# Fitting a helical minibinder to DsrE

The surface this binder covered on DsrE, a sulfur reduction protein from an unclassified Actinomycetota, was a largely nonpolar patch between helices, edged by loops with acidic side chains. The 93-residue binder lay across it using its second and third helices. All structures and binding outcomes here came from computation, and none was measured.

Target sequence: MPKAIGFVVTHAQDDPEMATLPLMLAIGGMTMDVEPAIVLQGEGVRLAVKGFAETVNAEGLSPLEGLLSAILGAGHKIMVCSPCMETRGIVESDLREGFFIGGAAKVVETMLRCDSFVRY

Starting binder: SAEEEVRRFVREMRREIDELDRRIDRLAAETEDPEEKAALRNAKRAVDGLYDSLASYRQTPYRIKDPRRLRRAMAQQQIMIRAQVKLLRRALQ

Predicted structure:
Amino acid sequence: MPKAIGFVVTHAQDDPEMATLPLMLAIGGMTMDVEPAIVLQGEGVRLAVKGFAETVNAEGLSPLEGLLSAILGAGHKIMVCSPCMETRGIVESDLREGFFIGGAAKVVETMLRCDSFVRY
Amino acid sequence: SAEEEVRRFVREMRREIDELDRRIDRLAAETEDPEEKAALRNAKRAVDGLYDSLASYRQTPYRIKDPRRLRRAMAQQQIMIRAQVKLLRRALQ
Repeated sequence: MPKAIGFVVTHAQDDPEMATLPLMLAIGGMTMDVEPAIVLQGEGVRLAVKGFAETVNAEGLSPLEGLLSAILGAGHKIMVCSPCMETRGIVESDLREGFFIGGAAKVVETMLRCDSFVRY
Repeated sequence: SAEEEVRRFVREMRREIDELDRRIDRLAAETEDPEEKAALRNAKRAVDGLYDSLASYRQTPYRIKDPRRLRRAMAQQQIMIRAQVKLLRRALQ
């Protein structure tokens, strides 16, 4: 019986701690064979931009880029909110490998398939 | 001491990360499958991220002066680095 936990990440450099915590929980869940379903919205979409995640650092926590790389390295892809990209002038060619673009319908589908869903 | 614990942990994890880095290079040389090559590129980025996490961890005693905050930060980072290594190792099996 597969278990999945969804995380909406809405912060980046504006709140490094709130950007980092969901990735830490995703990794914790992965070690327990729980699938992370990560959705970037709001400022969080900037984490998908090439070179950006390296600039997000919360004192006392692991570097966000390292956590993100671990999740992607395990083969999990991360959804990026299309309207949130548009608002910020972010286009598909700006995105690093491992992210895919989704809209409201895809986010709702993700919410419905997860056993838990948490917004950060 | 916190510094002695940091030095021991860094040495231990560097050894493990170096082994994984070498394994990725070996696997990349052996495969021509585009999907596997892409996965190995992501694994290589994870190795780079692990080295960065370890470097940041090494600096923690110089950035956090409060003993309680320092010990919590060290514990959290150790748990995450070990988890990252474990996940990368699984991905290469």

Each variant was built on the baseline, the best design up to that point, and compared with it. Substitutions always refer to binder residues.

## The face of the third helix

As for phenylalanine in place of Tyr57, valine in place of Leu70 and methionine in place of Gln84, the binder ended up with far worse predicted binding. Only position 84 had steady target contact. Methionine added packing against target Ile27 and Leu67 but could not keep glutamine's hydrogen bond to the Gly66 backbone. Binder Arg69 also lost its salt bridge to target Glu59.

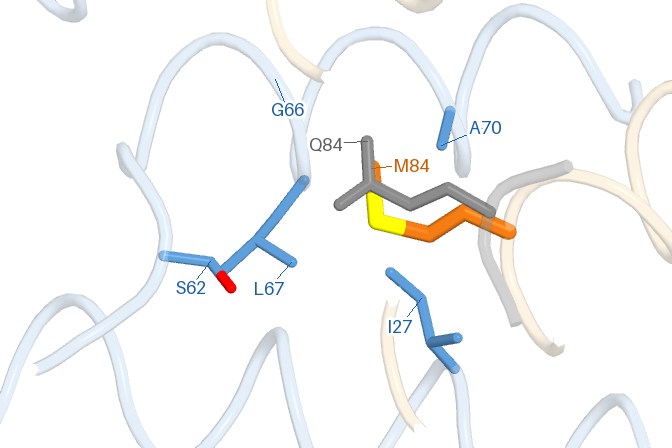
Methionine in place of Gln84 near target Ile27, Gly66, Leu67 and Ala70, with the old side chain gray, the new one orange and target residues blue. Here and below, any dashes link polar atoms that lie close in one sampled model; the text goes by what most predictions agree on, which may be fewer bonds.

With glutamate in place of Arg7, alanine in place of Asp52 and isoleucine in place of Met80, the modelled grip was worse. The first two positions had little or no target contact. Isoleucine met the same target residues as methionine (Met24, Ile27 and Leu67), but contacts with target Glu59 and Gly60 disappeared, hinting at a shifted fit.

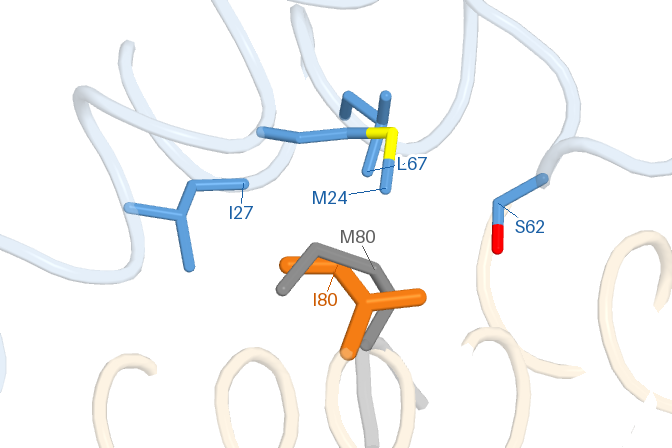
Isoleucine in place of Met80, near target Met24, Ile27 and Leu67.

The variant with tryptophan in place of Gln77 and histidine in place of Leu87 lost much predicted strength and could not be placed reliably on the target. Glutamine had hydrogen-bonded to the target's Gly60 backbone, while leucine had nestled against its Ile27, Met30 and Thr31. Bulk at the first site or polarity at the second may have been responsible.

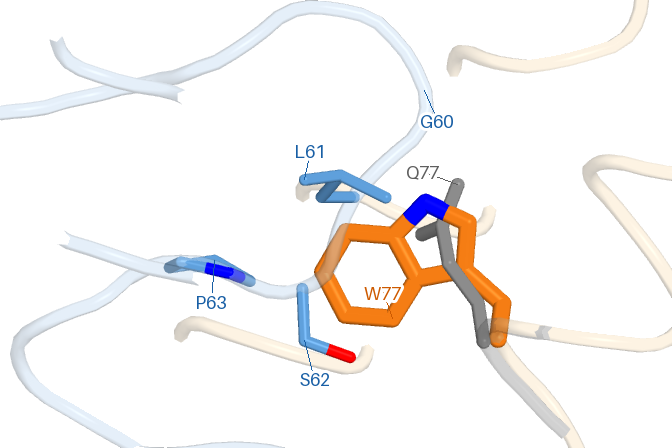
Tryptophan in place of Gln77, overlaid on the earlier pose near target Gly60 and Leu61.

## The rim and the glutamate-bearing loop

When glycine in place of Arg45 and leucine in place of Lys86 were applied, predicted binding went up. Arg45 had sat close to target Arg96, so removing it probably eased repulsion between positive charges. Leucine packed against target Thr31, which lysine had only grazed. Either could have helped, and both entered the baseline.

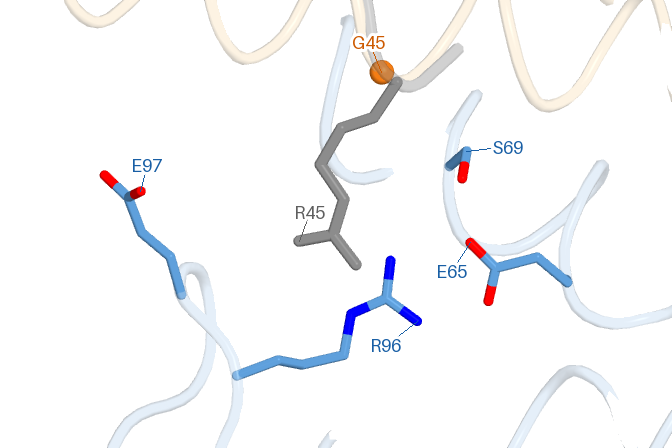
Glycine in place of Arg45, near target Ser69 and Arg96.

As for lysine in place of Ser56 and glutamate in place of Gln77, the binder was predicted to bind worse. Lysine still rested on target Pro63, but position 77 lost steady contact. Glutamate lacks glutamine's amide hydrogens to donate to a backbone carbonyl, and its charge would probably sit poorly near target Glu59.

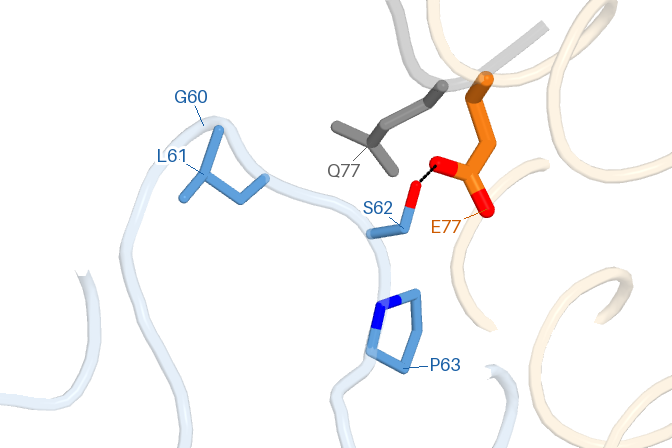
Glutamate in place of Gln77, near target Gly60 and Leu61.

With alanine in place of Gln77 and glutamate in place of Leu87, the computed grip was far worse, and no dependable binding arrangement emerged. Alanine's side chain cannot hydrogen-bond, and glutamate would bring charge to the greasy spot beside target Ile27 and Met30.

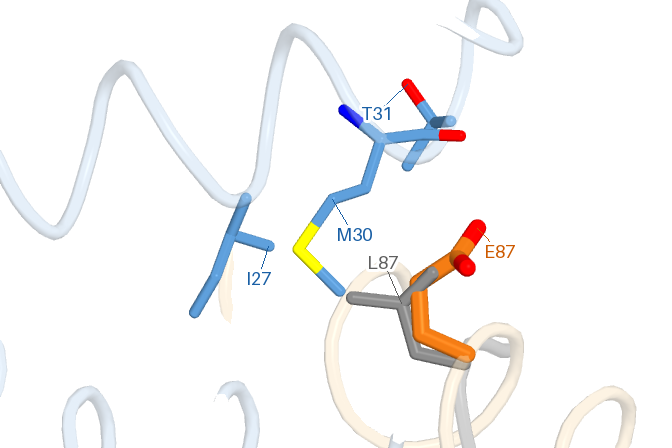
Glutamate in place of Leu87, near target Ile27, Met30 and Thr31.

## The second helix and the central patch

The variant with glutamine in place of Ala43, threonine in place of Ser53 and lysine in place of Arg63 gained predicted strength. Positions 43 and 63 remained marginal contacts. Threonine, with its extra methyl group, packed against target Pro63, which serine had only brushed, although binder Ser56 lost that contact. The methyl was a plausible contributor, and all three substitutions were kept.

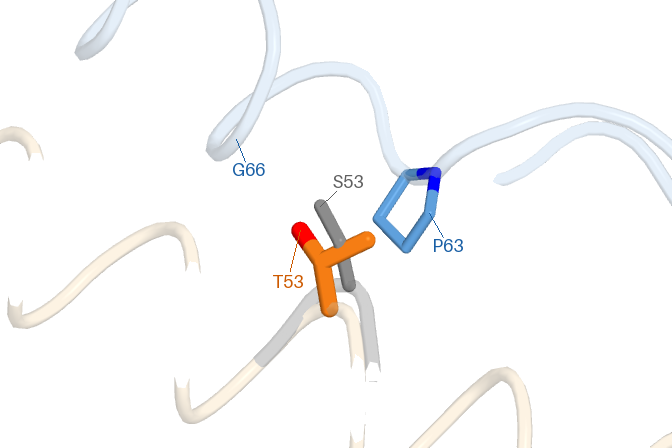
Threonine in place of Ser53, near target Pro63 and Gly66.

When arginine in place of Ile64 and leucine in place of Met80 were introduced, predicted binding fell sharply. Arginine, in a binder loop, found no steady partner. Leucine kept target Met24 but traded Ile27 and Ser62 for Leu67, and the salt bridges to target Glu59 and Glu97 broke. A branched side chain may have fitted less well than flexible methionine.

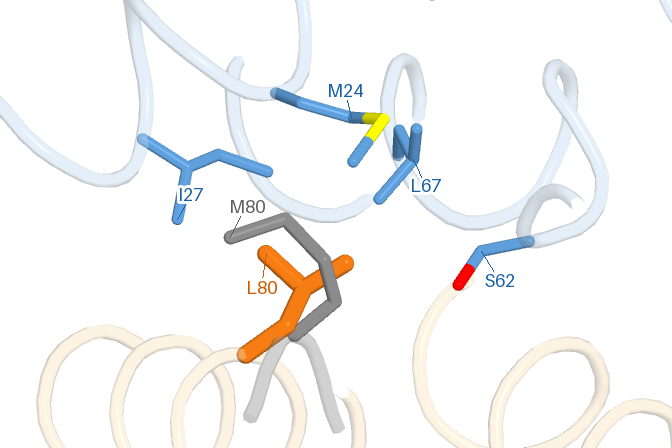
Leucine in place of Met80, near target Met24, Ile27, Ser62 and Leu67.

As for isoleucine in place of Asn42, glutamate in place of Gln43 and lysine in place of Arg90, modelled binding ended up worse. Isoleucine gained packing on target Leu72 and Glu97, and glutamate on Gly73. Lysine preserved the salt bridge to target Asp33 but lost arginine's hydrogen bonds to the Met30 and Thr31 backbone, perhaps outweighing those gains.

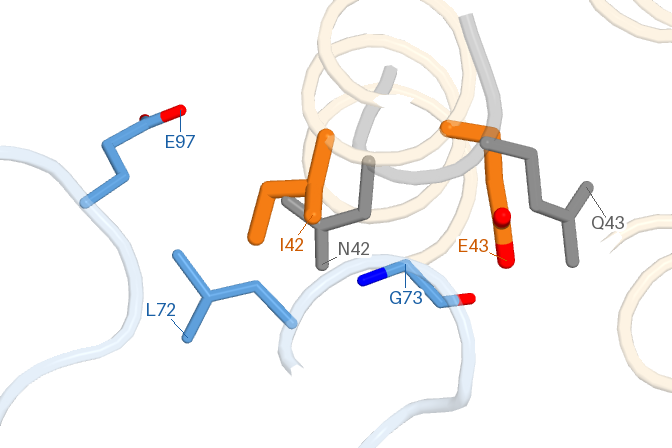
Isoleucine in place of Asn42 and glutamate in place of Gln43, near target Leu72, Gly73 and Glu97.

With isoleucine in place of Ala46 and methionine in place of Ile64, the predicted grip was much poorer. Both made closer contacts, isoleucine with target Gly73 and methionine with Glu59 and Gly60. Yet binder Arg41 lost its salt bridge to target Glu97, and binder Gln84 left target Ala70. The larger residue at 46 may have wedged the helices apart.

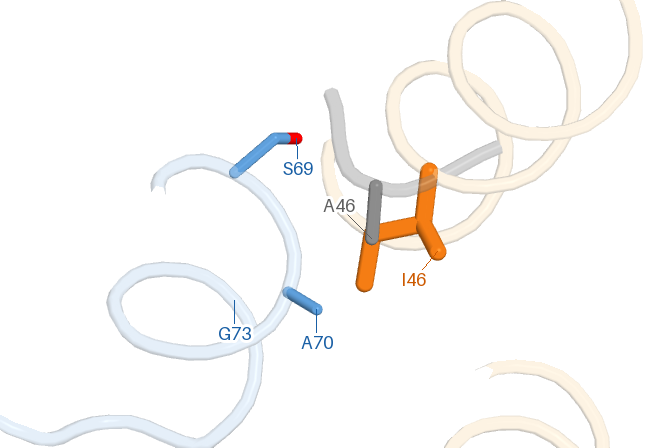
Isoleucine in place of Ala46, near target Ser69, Ala70 and Gly73.

## Around target Leu72 and Gly73

The variant with leucine in place of Asn42 and alanine in place of Val47 made a stronger predicted interaction. Leucine packed against target Leu72 and Glu97, which asparagine had hardly reached, and binder Gln43 settled onto target Gly73. Position 47 had no steady contact either way, making the new nonpolar packing the likelier explanation. Both substitutions were carried forward.

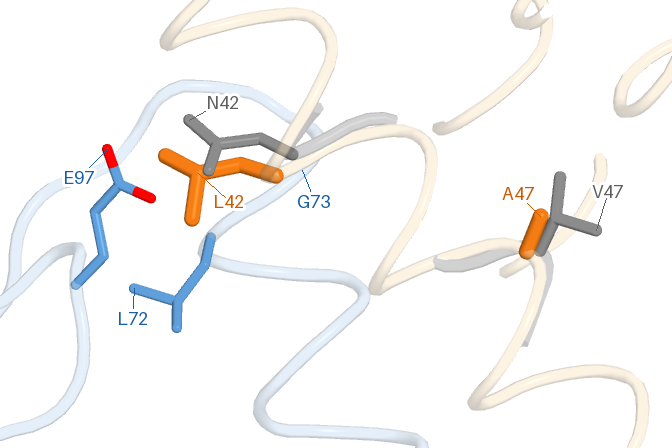
Leucine in place of Asn42 and alanine in place of Val47, with target Leu72, Gly73 and Glu97.

When valine in place of Leu42, leucine in place of Gln43 and leucine in place of Ala83 were applied, computed binding dropped steeply. The shorter valine no longer reached target Glu97, while Leu43 kept the Gly73 contact. Leu83 pressed on target Ile27 and Thr31, possibly crowding the interface, as binder Met80 lost target Ser62.

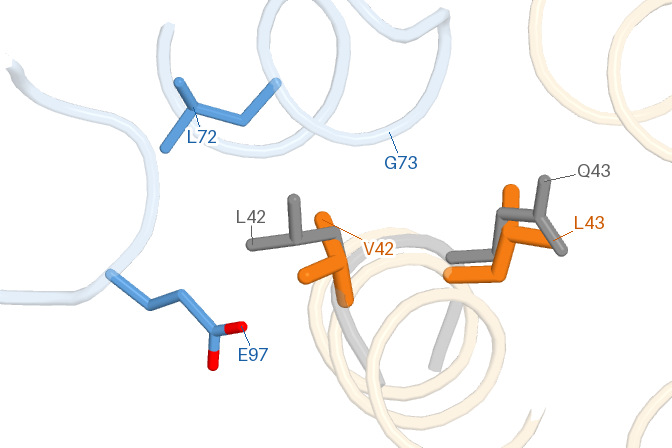
Valine in place of Leu42 and leucine in place of Gln43, near target Leu72, Gly73 and Glu97.

As for alanine in place of Gly49 and glutamine in place of Lys63, predicted binding was about the same. Alanine added packing on target Glu65, and position 63 still only skimmed target Glu59. The extra contact brought no evident benefit, and the baseline stood.

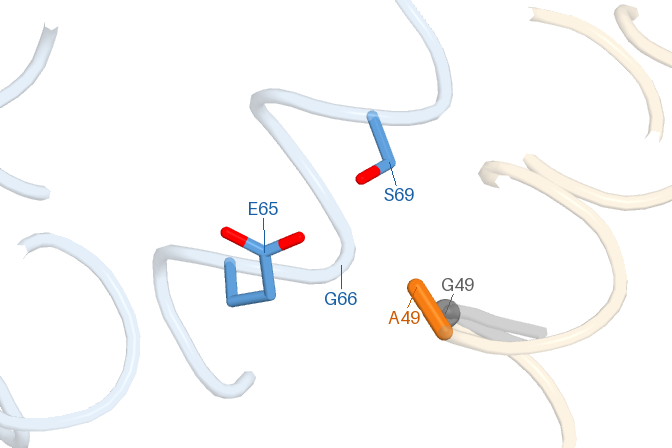
Alanine in place of Gly49, near target Glu65, Gly66 and Ser69.

## From the Asp33 edge to the opposite loop

With proline in place of both Ala83 and Arg90, the expected grip was far worse. Pro83 touched target Ile27, but Pro90 lost the links to target Asp33 and Met30. Binder Gln77 and Gln84 also lost their hydrogen bonds. Proline lacks the backbone hydrogen a helix needs, so it probably distorted the third helix.

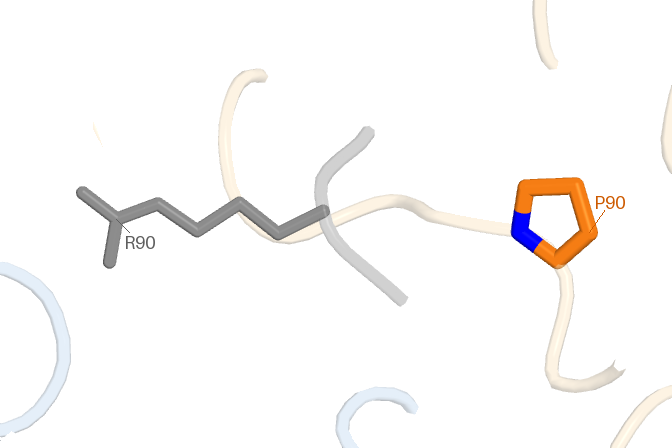
Proline in place of Arg90, with the old binder overlaid on the new pose and no target residue close enough to draw.

The variant with leucine in place of Thr53 and isoleucine in place of Met80 lost substantial predicted strength. Leucine still met target Pro63, but isoleucine made only glancing contacts where methionine had packed. The salt bridge to target Glu59 and hydrogen bond to Gly60 vanished, suggesting that the binder had lifted from that loop.

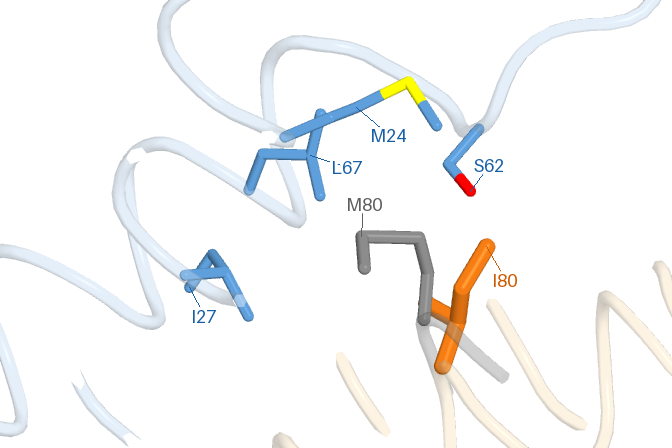
Isoleucine in place of Met80, near target Met24, Ile27 and Ser62.

When tyrosine in place of Ile64 and leucine in place of Arg90 were introduced, predicted binding plunged, and the binder's position became uncertain. Leucine could not reproduce arginine's salt bridge to target Asp33 or hydrogen bond to Met30. The bulky tyrosine, at a site that had only brushed the target, may have contributed.

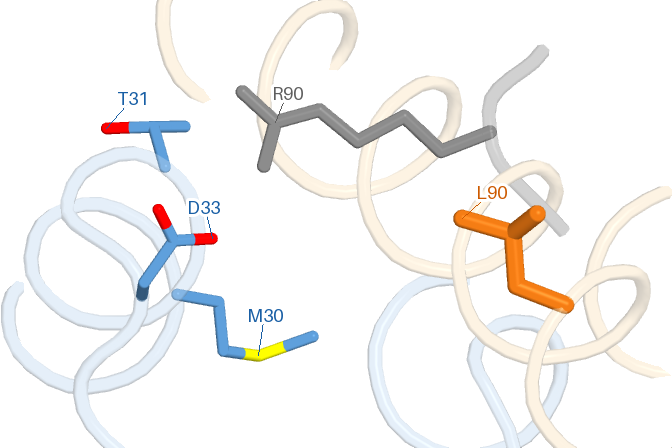
Leucine in place of Arg90, overlaid on the earlier pose near target Met30, Thr31 and Asp33.

## The whole interface

The best design carried Leu42, Gln43, Gly45, Ala47, Thr53, Lys63 and Leu86. It was predicted to bind far better than the start, with a confidently modelled interface.

Final binder: SAEEEVRRFVREMRREIDELDRRIDRLAAETEDPEEKAALRLQKGAADGLYDTLASYRQTPYKIKDPRRLRRAMAQQQIMIRAQVLLLRRALQ

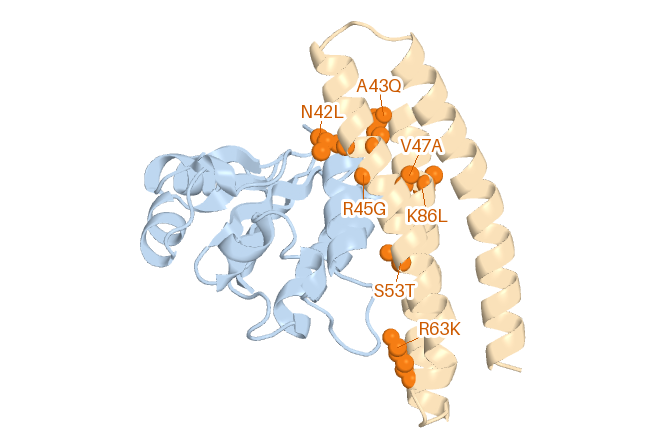
The final complex, with the target pale blue, the binder pale orange and side chains that differ from the start as orange spheres.

Because substitutions always came in groups, lessons about single positions remained inferences. The predictions favored a nonpolar center, with flexible Met80 against target Met24 and Ile27, and Leu87 against target Ile27, Met30 and Thr31. They favored neutral hydrogen-bonding amides at binder positions 77 and 84, facing the target's Gly60 and Gly66 backbone, and arginines at binder positions 41, 69 and 90, pairing with target Glu97, Glu59 and Asp33 respectively.

At the rim, the favored designs added modest packing: Leu42 on target Leu72, Thr53 on target Pro63 and Leu86 on target Thr31. The predictions argued against positive charge beside target Arg96, extra bulk at binder positions 46, 64 and 83, branching at 80, polarity at 87 and proline in the third helix.